The target is a DUF4054 domain-containing protein from Carnobacteriaceae.

Target sequence: MKTTVEKMKAFTELSSLPDASIEVFIDDAFLVVKKKKFPEDVEEMANRYLAAHLATMTNKNVVMEAVGTLKRQYSDKNPLAEGLSTTPYGQKYLELERDYVKKRKGINLVVI

Starting nanobody, numbered sequentially along the chain: EVQLVESGGGLVQAGGSLRLSCVASGISVSTSILAWYRQPPGNERDWVATIDSSGTGYADSVKGRFTVSRDNAKNTLYLQMNSLEPEDTATYYCWDNDNDIWGQGTLVTVSS

This is the structural model for those sequences.
């Protein structure tokens, strides 16, 4: 399920943003979160933290734009998730993704 | 496990003051993103104030009257409410953003 504007306001860096702007970040982040197929009880939290990351990156000035460009080259194929390690919200999102999202089927052990 | 217990609500005349407490266990208030919300009778839960590592944030309707703070030694979140108005009447909840955990709430009634 999607997070809410009211929950997003509990991030101090976002609390002064217009509600409509927060809604856009929620929706953009949810496109990513939905495709990752998080468990239902984690999906809202993943949406909330990824949306907070997107909002933080959008509010950064030209200096962070240059850093974001470099990190885009090394990020997953998801351009909305650029620079995740550079914000505490993105770091939490990466933790959730690592812990709850399968990236590969289990591998039969190949001993060399 | 995380638990949050609010207290300090009551009946107060307009212009009065109250301090609400939210005692936490299972988390450290010093490193958490914590917020106060309020639910007026028959209405949805509205964001009031947040404290996190970036600072504090307040809803426009409470700025200058309410102050959120924390006491790390007591592991407690506070909401100091001054210049109370009848429109501040609500059940007040604390919320732990990192774990999506709510307290049970404490009722504040402001009489005219």
């Amino acid at each position: 399920m999607k997070t809410t504007v009211e929950k997003m306001k509990a991030f101090t860096e976002l609390s002064s943003l217009p509600d409509a702007s927060i809604e856009v970040f929620i929706d953009d982040a949810f496109l990513v979160v939905k495709k990752k197929k998080f468990p239902e009880d984690v999906e809202e939290m993943a949406n909330r933290y990824l949306a907070a990351h997107l909002a933080t990156m959008t509010n950064k000035n030209v200096v962070m734009e240059a850093v974001g460009t470099l990190k885009r080259q090394y990020s997953d194929k998801n351009p909305l998730a650029e620079g995740l390690s550079t914000t505490p919200y993105g770091q939490k999102y990466l933790e959730l993704e690592r812990d709850y999202v399968k990236k590969r089927k289990g591998i039969n052990l190949v001993v060399i | 496990e995380v638990q949050l217990v609010e207290s300090g609500g009551g009946l107060v005349q307009a212009g009065g003051s109250l301090r609400l407490s939210c005692v936490a266990s299972g988390i450290s208030v010093s490193t958490s993103i914590l917020a106060w919300y309020r639910q007026p009778p028959g209405n949805e839960r509205d964001w009031v104030a947040t404290i996190d590592s970036s600072g504090t944030g307040y809803a426009d309707s409470v700025k200058g009257r309410f102050t959120v703070s924390r006491d790390n030694a007591k592991n407690t979140l506070y909401l100091q409410m001054n210049s109370l108005e009848p429109e501040d009447t609500a059940t007040y909840y604390c919320w732990d953003n990192d774990n999506d955990i709510w307290g049970q709430g404490t009722l504040v009634t402001v009489s005219s």

All structures and binding outcomes here are computed, and none has been measured.

The binder's Thr50, in CDR2, rests against the target's Ala10 and Thr12. What does p.Thr50Glu do?

Prediction: The mutant is expected to be a much weaker binder than the starting design, with no reliable placement on the target. A long, charged side chain probably fits poorly against these small, uncharged residues.

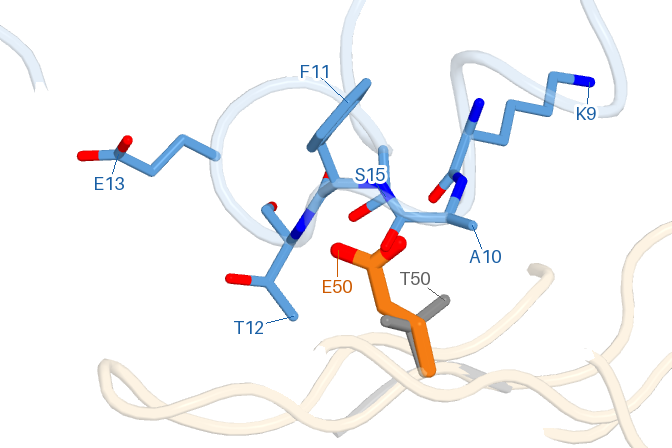
The p.Thr50Glu substitution, overlaid on the earlier pose near target Ala10 and Thr12, with the old side chain gray, the new one orange and target residues blue. The close-ups each come from a single predicted structure, whose polar contacts are dashed; a bond that most other predictions lack is treated as absent in the text.

In CDR3, Asn97 touches the target's Phe11 and hydrogen-bonds to its Arg48 through both backbone and side chain. How does p.Asn97Phe fare?

Prediction: Predicted binding is far weaker, and the pose is uncertain. Phenylalanine adds bulk and cannot replace the amide's hydrogen bond, either of which could matter.

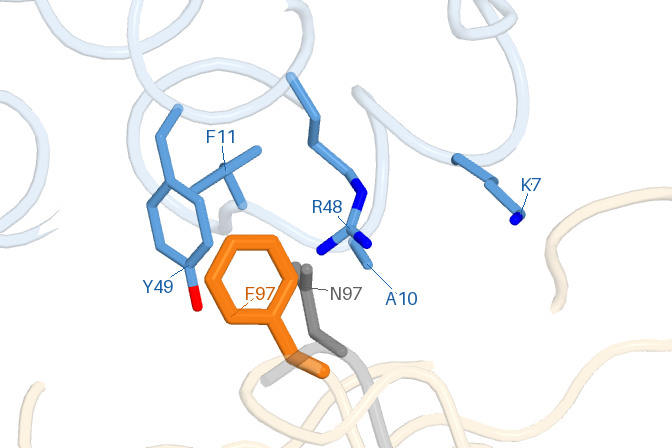
The p.Asn97Phe substitution, with target Phe11, Arg48 and Tyr49.

Also in CDR3, Trp95 lies against the target's Lys7, Ala10 and Arg48. What if p.Trp95Asp accompanies p.Asn97Val, at the contact with target Phe11 and Arg48?

Prediction: A much weaker binder is expected, with no dependable pose. A broad ring and a hydrogen-bonding amide disappear together, so their costs cannot be separated.

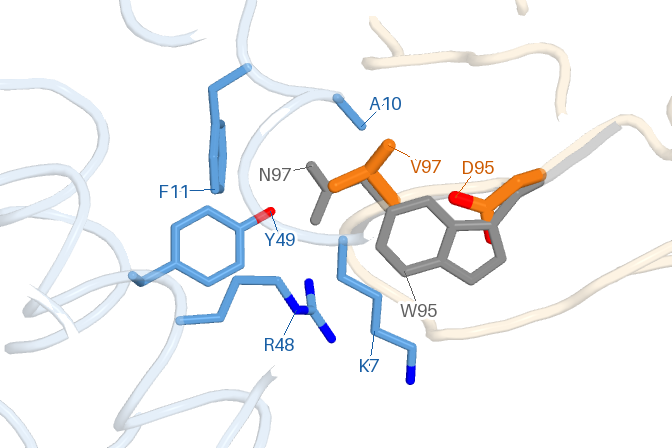
The p.Trp95Asp and p.Asn97Val substitutions, overlaid on the earlier pose by target Lys7, Phe11 and Arg48.

Ser54, in CDR2, only grazes the target's Thr12 and Glu13. Does p.Ser54Lys make a difference?

Prediction: Predicted binding is stronger, and this mutant becomes the running best. Lys54 lies against the target's Glu13. Opposite charges may help, although no salt bridge appears.

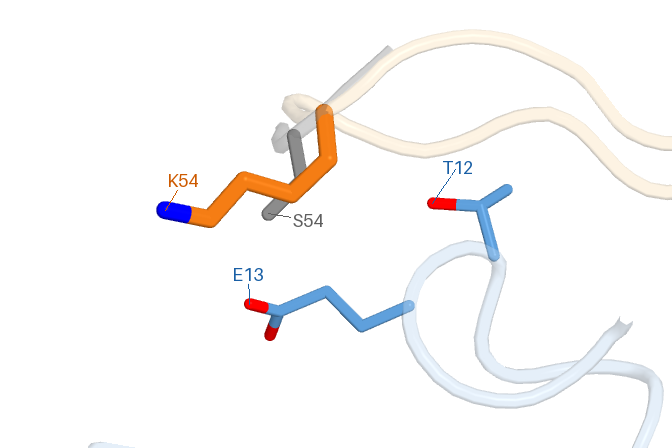
The p.Ser54Lys substitution, with target Thr12 and Glu13.

Ser28, in CDR1, has no lasting target contact, while Asp98, in CDR3, hydrogen-bonds to the target's Tyr49 and, through its backbone, to target Lys92. What comes of p.Ser28Thr with p.Asp98Gln?

Prediction: This mutant is expected to be a much stronger binder, and both substitutions join Lys54 in the running best. Gln98 bonds through its backbone to both target residues, and the binder's Asn97 now also leans on target Tyr49. Thr28 still makes no lasting contact. A better-seated CDR3 is a plausible reason, but neither substitution is tested alone.

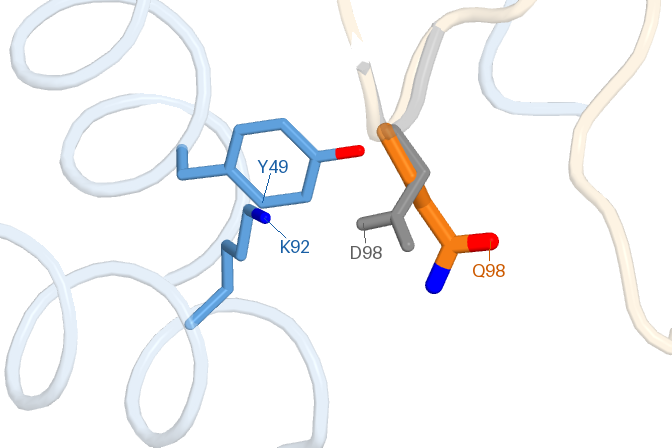
The p.Asp98Gln substitution, with target Tyr49 and Lys92.

Asp52, in CDR2, hydrogen-bonds to the backbone and side chain of the target's Thr12. Asn97 now touches target Phe11 and Tyr49 and bonds to Arg48 and Tyr49. What follows from p.Asp52Leu plus p.Asn97Leu?

Prediction: Predicted binding is far weaker than for the running best, and no trustworthy pose emerges. Leucine roughly keeps each residue's shape but removes its polar groups, suggesting that hydrogen bonding matters at one or both sites.

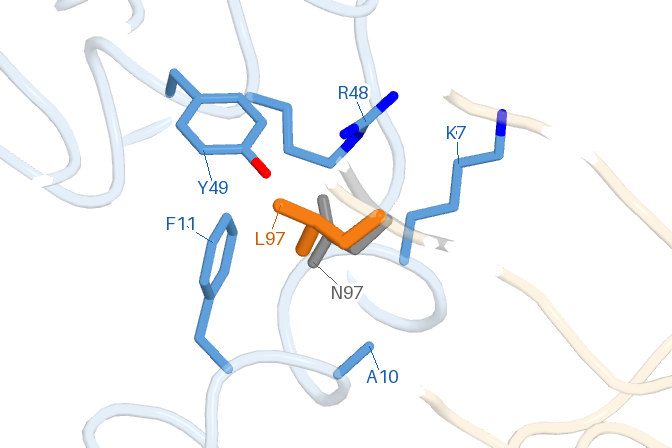
The p.Asn97Leu substitution, overlaid on the earlier pose by target Phe11, Arg48 and Tyr49.

Ile33, in CDR1, sits against the target's Phe11, and Asn99, in CDR3, brushes its Met45. How does p.Ile33Thr with p.Asn99Thr compare?

Prediction: The mutant is expected to be a weaker binder. Thr33 leaves target Phe11 and only skims Ala10, while Thr99 still brushes Met45. The binder's Lys54 gains a salt bridge to target Glu13, but Asn97 loses its packing with target Tyr49. Reduced hydrophobic cover for Phe11 may outweigh the new bridge.

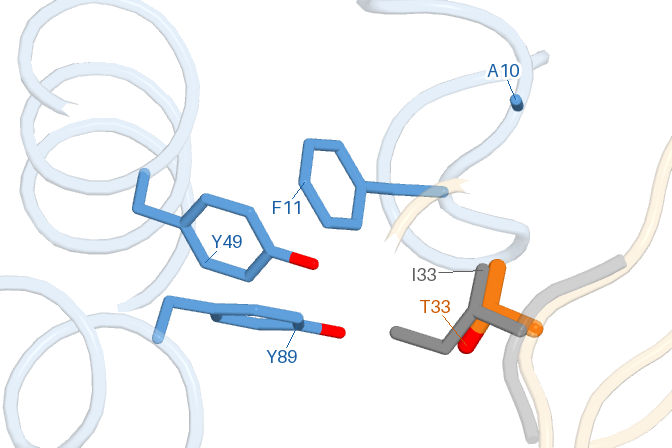
The p.Ile33Thr substitution, with target Ala10 and Phe11.

Gly55, in CDR2, makes glancing contact with the target's Thr12. What is the effect of p.Gly55Asp?

Prediction: Predicted binding is weaker. Asp55 is just as marginal a contact, but the binder's Asp52 loses its packing with target Thr12 and its bond to that residue's backbone. The binder's Thr50 shifts its hydrogen bond from the backbone of target Lys9 to that of Ala10, which the binder's Trp47 now touches. Glycine's flexibility may be what lets this loop sit closely.

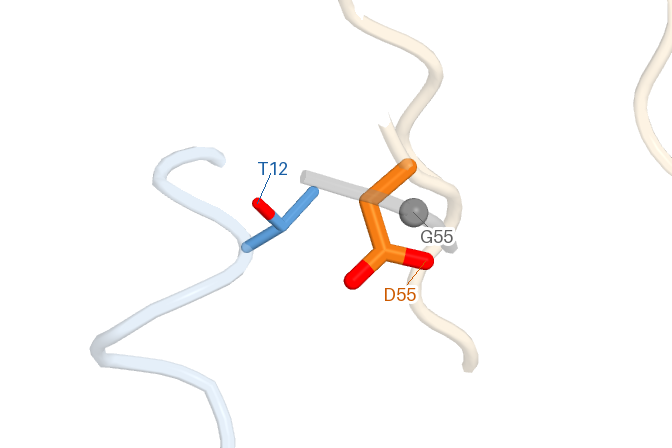
The p.Gly55Asp substitution, with target Thr12.

In the running best, Thr50 bonds to the backbone of target Lys9 and touches Ala10 and Thr12. Asp100, in CDR3, forms a salt bridge with target Lys7, near the like-charged Glu44. What about p.Thr50Ser and p.Asp100Glu together?

Prediction: Predicted binding is about the same, so the running best stands. Ser50 keeps the hydrogen bond and the Ala10 contact but loses Thr12. Glu100 bridges to both Lys7 and Arg48 of the target, still close to Glu44. A gain and a loss may cancel, or both may be minor.

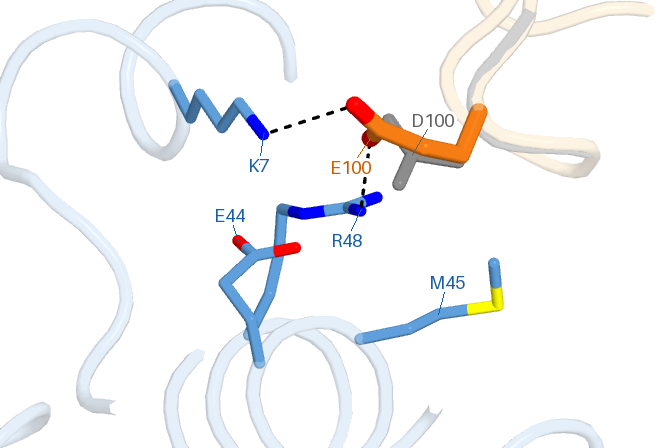
The p.Asp100Glu substitution, with target Lys7, Glu44 and Arg48.

Lys54 rests on the target's Glu13. What happens when p.Lys54Ser restores the original residue?

Prediction: The mutant is expected to bind about as well, and the running best keeps Lys54. Ser54 also lies against target Glu13, while Asn97 loses its packing with target Tyr49. Lysine's earlier advantage apparently depends on the rest of the design, and the contacts do not show why.

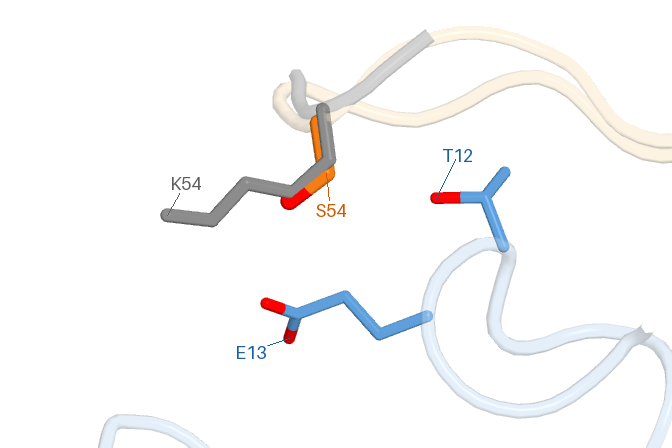
The p.Lys54Ser substitution, with target Thr12 and Glu13.

The amide of Asn97 bonds to the target's Arg48 and Tyr49, beside Phe11. How does p.Asn97Gln, one methylene longer, perform?

Prediction: Predicted binding is much weaker. Gln97 keeps the Phe11 contact, the bond to Tyr49 and its own backbone bond to Arg48. However, its side chain now rests on Arg48 without hydrogen-bonding, and it no longer leans on Tyr49. The binder's Gln98 also loses its backbone bond to target Tyr49. The site seems to need an exact reach as well as polarity.

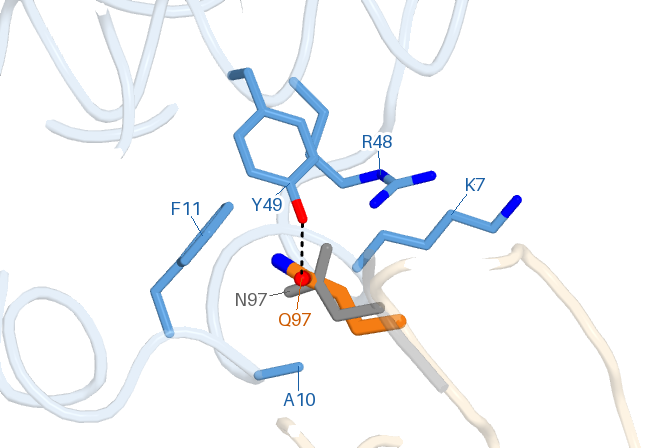
The p.Asn97Gln substitution, with target Phe11, Arg48 and Tyr49.

Ile33 touches the target's Phe11, and Ile51, in CDR2, just reaches its Thr12. Where does p.Ile33Thr lead when paired with p.Ile51Tyr?

Prediction: A weaker binder is expected. Thr33 again only skims target Ala10, and Tyr51 has no lasting target contact. The binder's Thr50 moves its bond from the backbone of target Lys9 to that of Ala10, and Asn97 stops leaning on target Tyr49. Both Thr33 mutants lose the contact with Phe11, which implicates it, though each carries a second substitution.

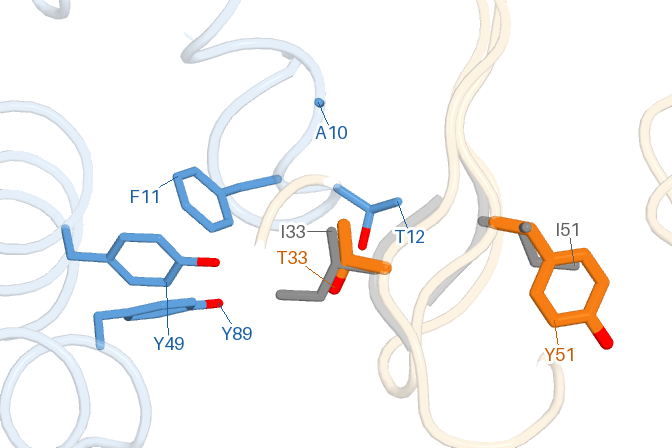
The p.Ile33Thr and p.Ile51Tyr substitutions, with target Ala10, Phe11 and Thr12.

Lys54 meets the target's Glu13, and Asn97 its Phe11, Arg48 and Tyr49. What results from p.Lys54Thr with p.Asn97Tyr?

Prediction: Predicted binding is far weaker, with no convincing pose. Since position 54 tolerates serine, the bulky ring at 97 is the likelier cause.

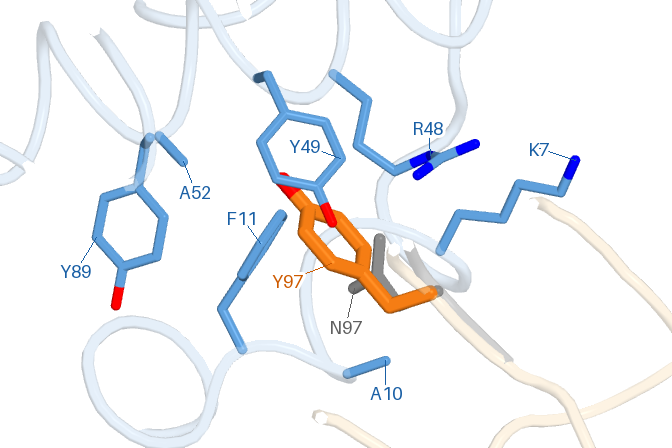
The p.Asn97Tyr substitution, overlaid on the earlier pose by target Phe11, Arg48 and Tyr49.

Next to Asn97 and its contacts with target Phe11, Arg48 and Tyr49, Gln98 bonds through its backbone to target Tyr49 and Lys92. How do p.Asn97Ser and p.Gln98Arg combine?

Prediction: The mutant is expected to be a much weaker binder. Ser97 keeps the hydrogen bonds but loses the packing with Phe11 and Tyr49. Arg98 keeps the bond to Tyr49, loses that to Lys92, and presses against this like-charged lysine. The binder's Thr50 again switches from target Lys9 to Ala10. Lost packing and charge repulsion may both contribute.

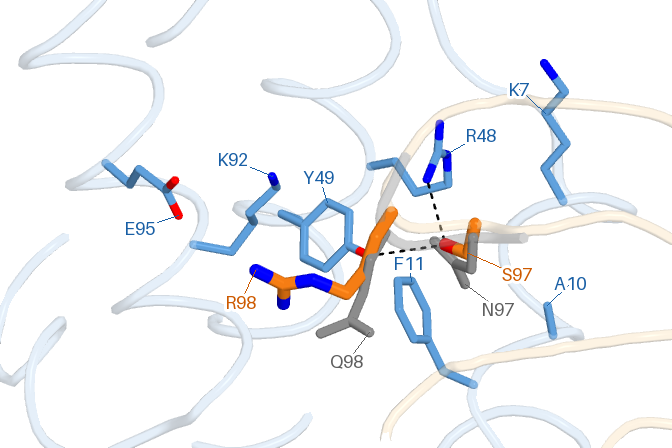
The p.Asn97Ser and p.Gln98Arg substitutions, with target Phe11, Arg48, Tyr49 and Lys92.

The same two binder residues span the target's Phe11, Arg48, Tyr49 and Lys92. What do p.Asn97Asp and p.Gln98Phe bring?

Prediction: Predicted binding is much weaker, and the placement is unreliable. Aspartate matches asparagine's size, but it is charged and its side chain cannot donate a hydrogen bond. That may be the trouble, or the ring at 98 may be.

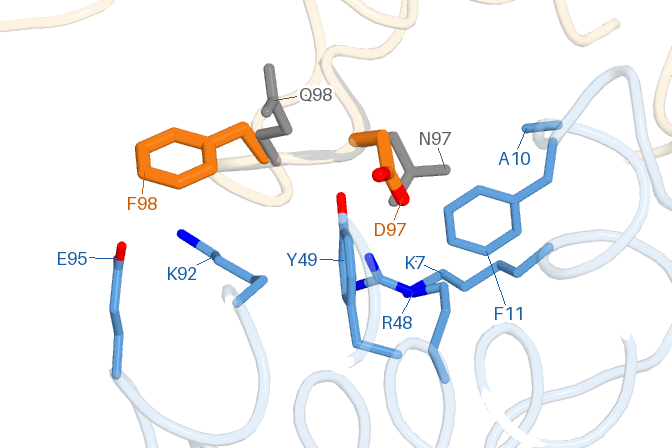
The p.Asn97Asp and p.Gln98Phe substitutions, overlaid on the earlier pose by target Arg48, Tyr49 and Lys92.

Gly55 grazes the target's Thr12, while Asn97 sits among its Phe11, Arg48 and Tyr49. How does p.Gly55Asn with p.Asn97Trp turn out?

Prediction: A far weaker binder is expected, without a well-defined pose. Tryptophan probably overfills the site, and losing the glycine may add to the cost.

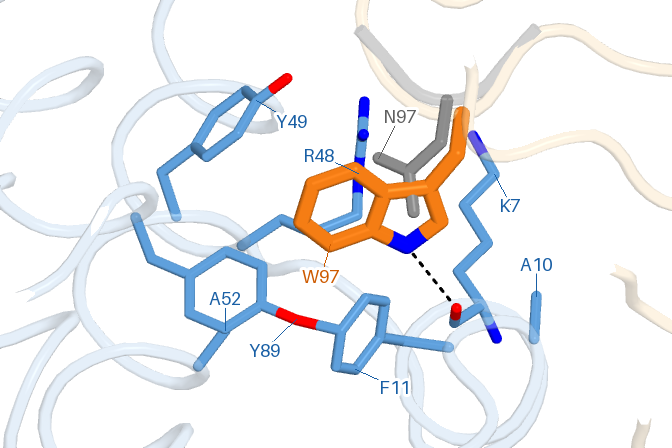
The p.Asn97Trp substitution, with target Phe11, Arg48 and Tyr49.

Asn97 bonds to the target's Arg48 and Tyr49, and Gln98 to its Tyr49 and Lys92. What if they take opposite charges, through p.Asn97Lys and p.Gln98Glu?

Prediction: Predicted binding is far weaker, and no pose is dependable. Lys97 would bring a long, positive side chain up to target Arg48, a likely mismatch, though the share of Glu98 is unknown.

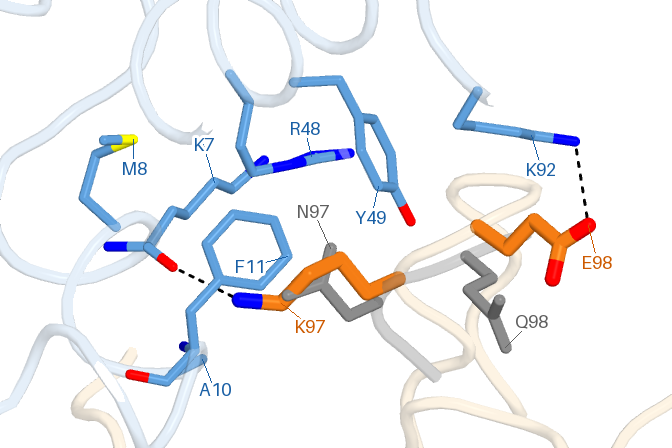
The p.Asn97Lys and p.Gln98Glu substitutions, with target Arg48, Tyr49 and Lys92.

With Gln98 beside it, Asn97 touches both Phe11 and Tyr49 of the target and bonds to its Arg48 and Tyr49. What does p.Asn97Phe do in this setting?

Prediction: The mutant is again expected to be a much weaker binder, with an uncertain pose. Aromatic neighbors apparently cannot make up for the added bulk and the missing amide.

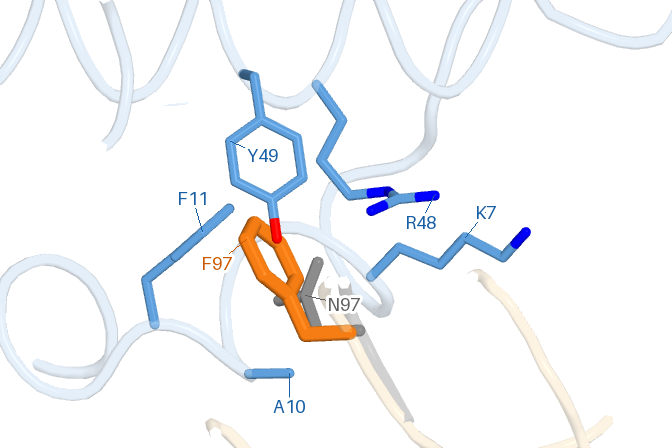
The p.Asn97Phe substitution, overlaid on the earlier pose by target Phe11, Arg48 and Tyr49.

The best design overall carries p.Ser28Thr, p.Ser54Lys and p.Asp98Gln. It is expected to be a much stronger binder than the starting nanobody, and its interface is modelled with confidence.

Final sequence: EVQLVESGGGLVQAGGSLRLSCVASGITVSTSILAWYRQPPGNERDWVATIDSKGTGYADSVKGRFTVSRDNAKNTLYLQMNSLEPEDTATYYCWDNQNDIWGQGTLVTVSS

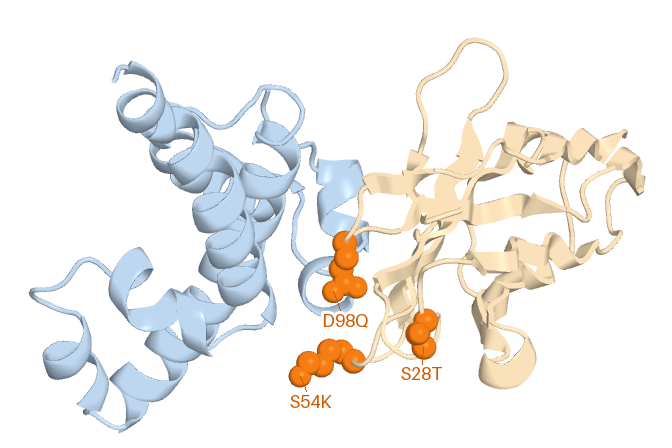
The final complex, with the target pale blue, the binder pale orange and side chains that differ from the start as orange spheres.

What does this target want from a binder? Above all, the predictions favor asparagine at 97, a compact, neutral amide that touches target Phe11 and hydrogen-bonds to Arg48 and Tyr49. Every mutant that replaces it has much weaker predicted binding, even with glutamine alone. Beside it they favor Gln98, introduced with Thr28, whose backbone bonds to target Tyr49 and Lys92, and an acidic residue at 100 facing target Lys7.

Along the target's stretch from Lys7 to Thr12, they favor a small hydroxyl-bearing residue at 50 and a flexible glycine at 55. On evidence from paired substitutions only, they also favor hydrophobic Ile33, aromatic Trp95 and hydrogen-bonding Asp52. Position 54 accepts lysine or serine in the final design. Framework residues Tyr37 and Trp47 both bond to target Glu6, but are never varied.

The predictions argue against any change at 97, glutamate at 50, aspartate at 55 and, less certainly, threonine at 33 or a positive charge at 98 beside the target's Lys92.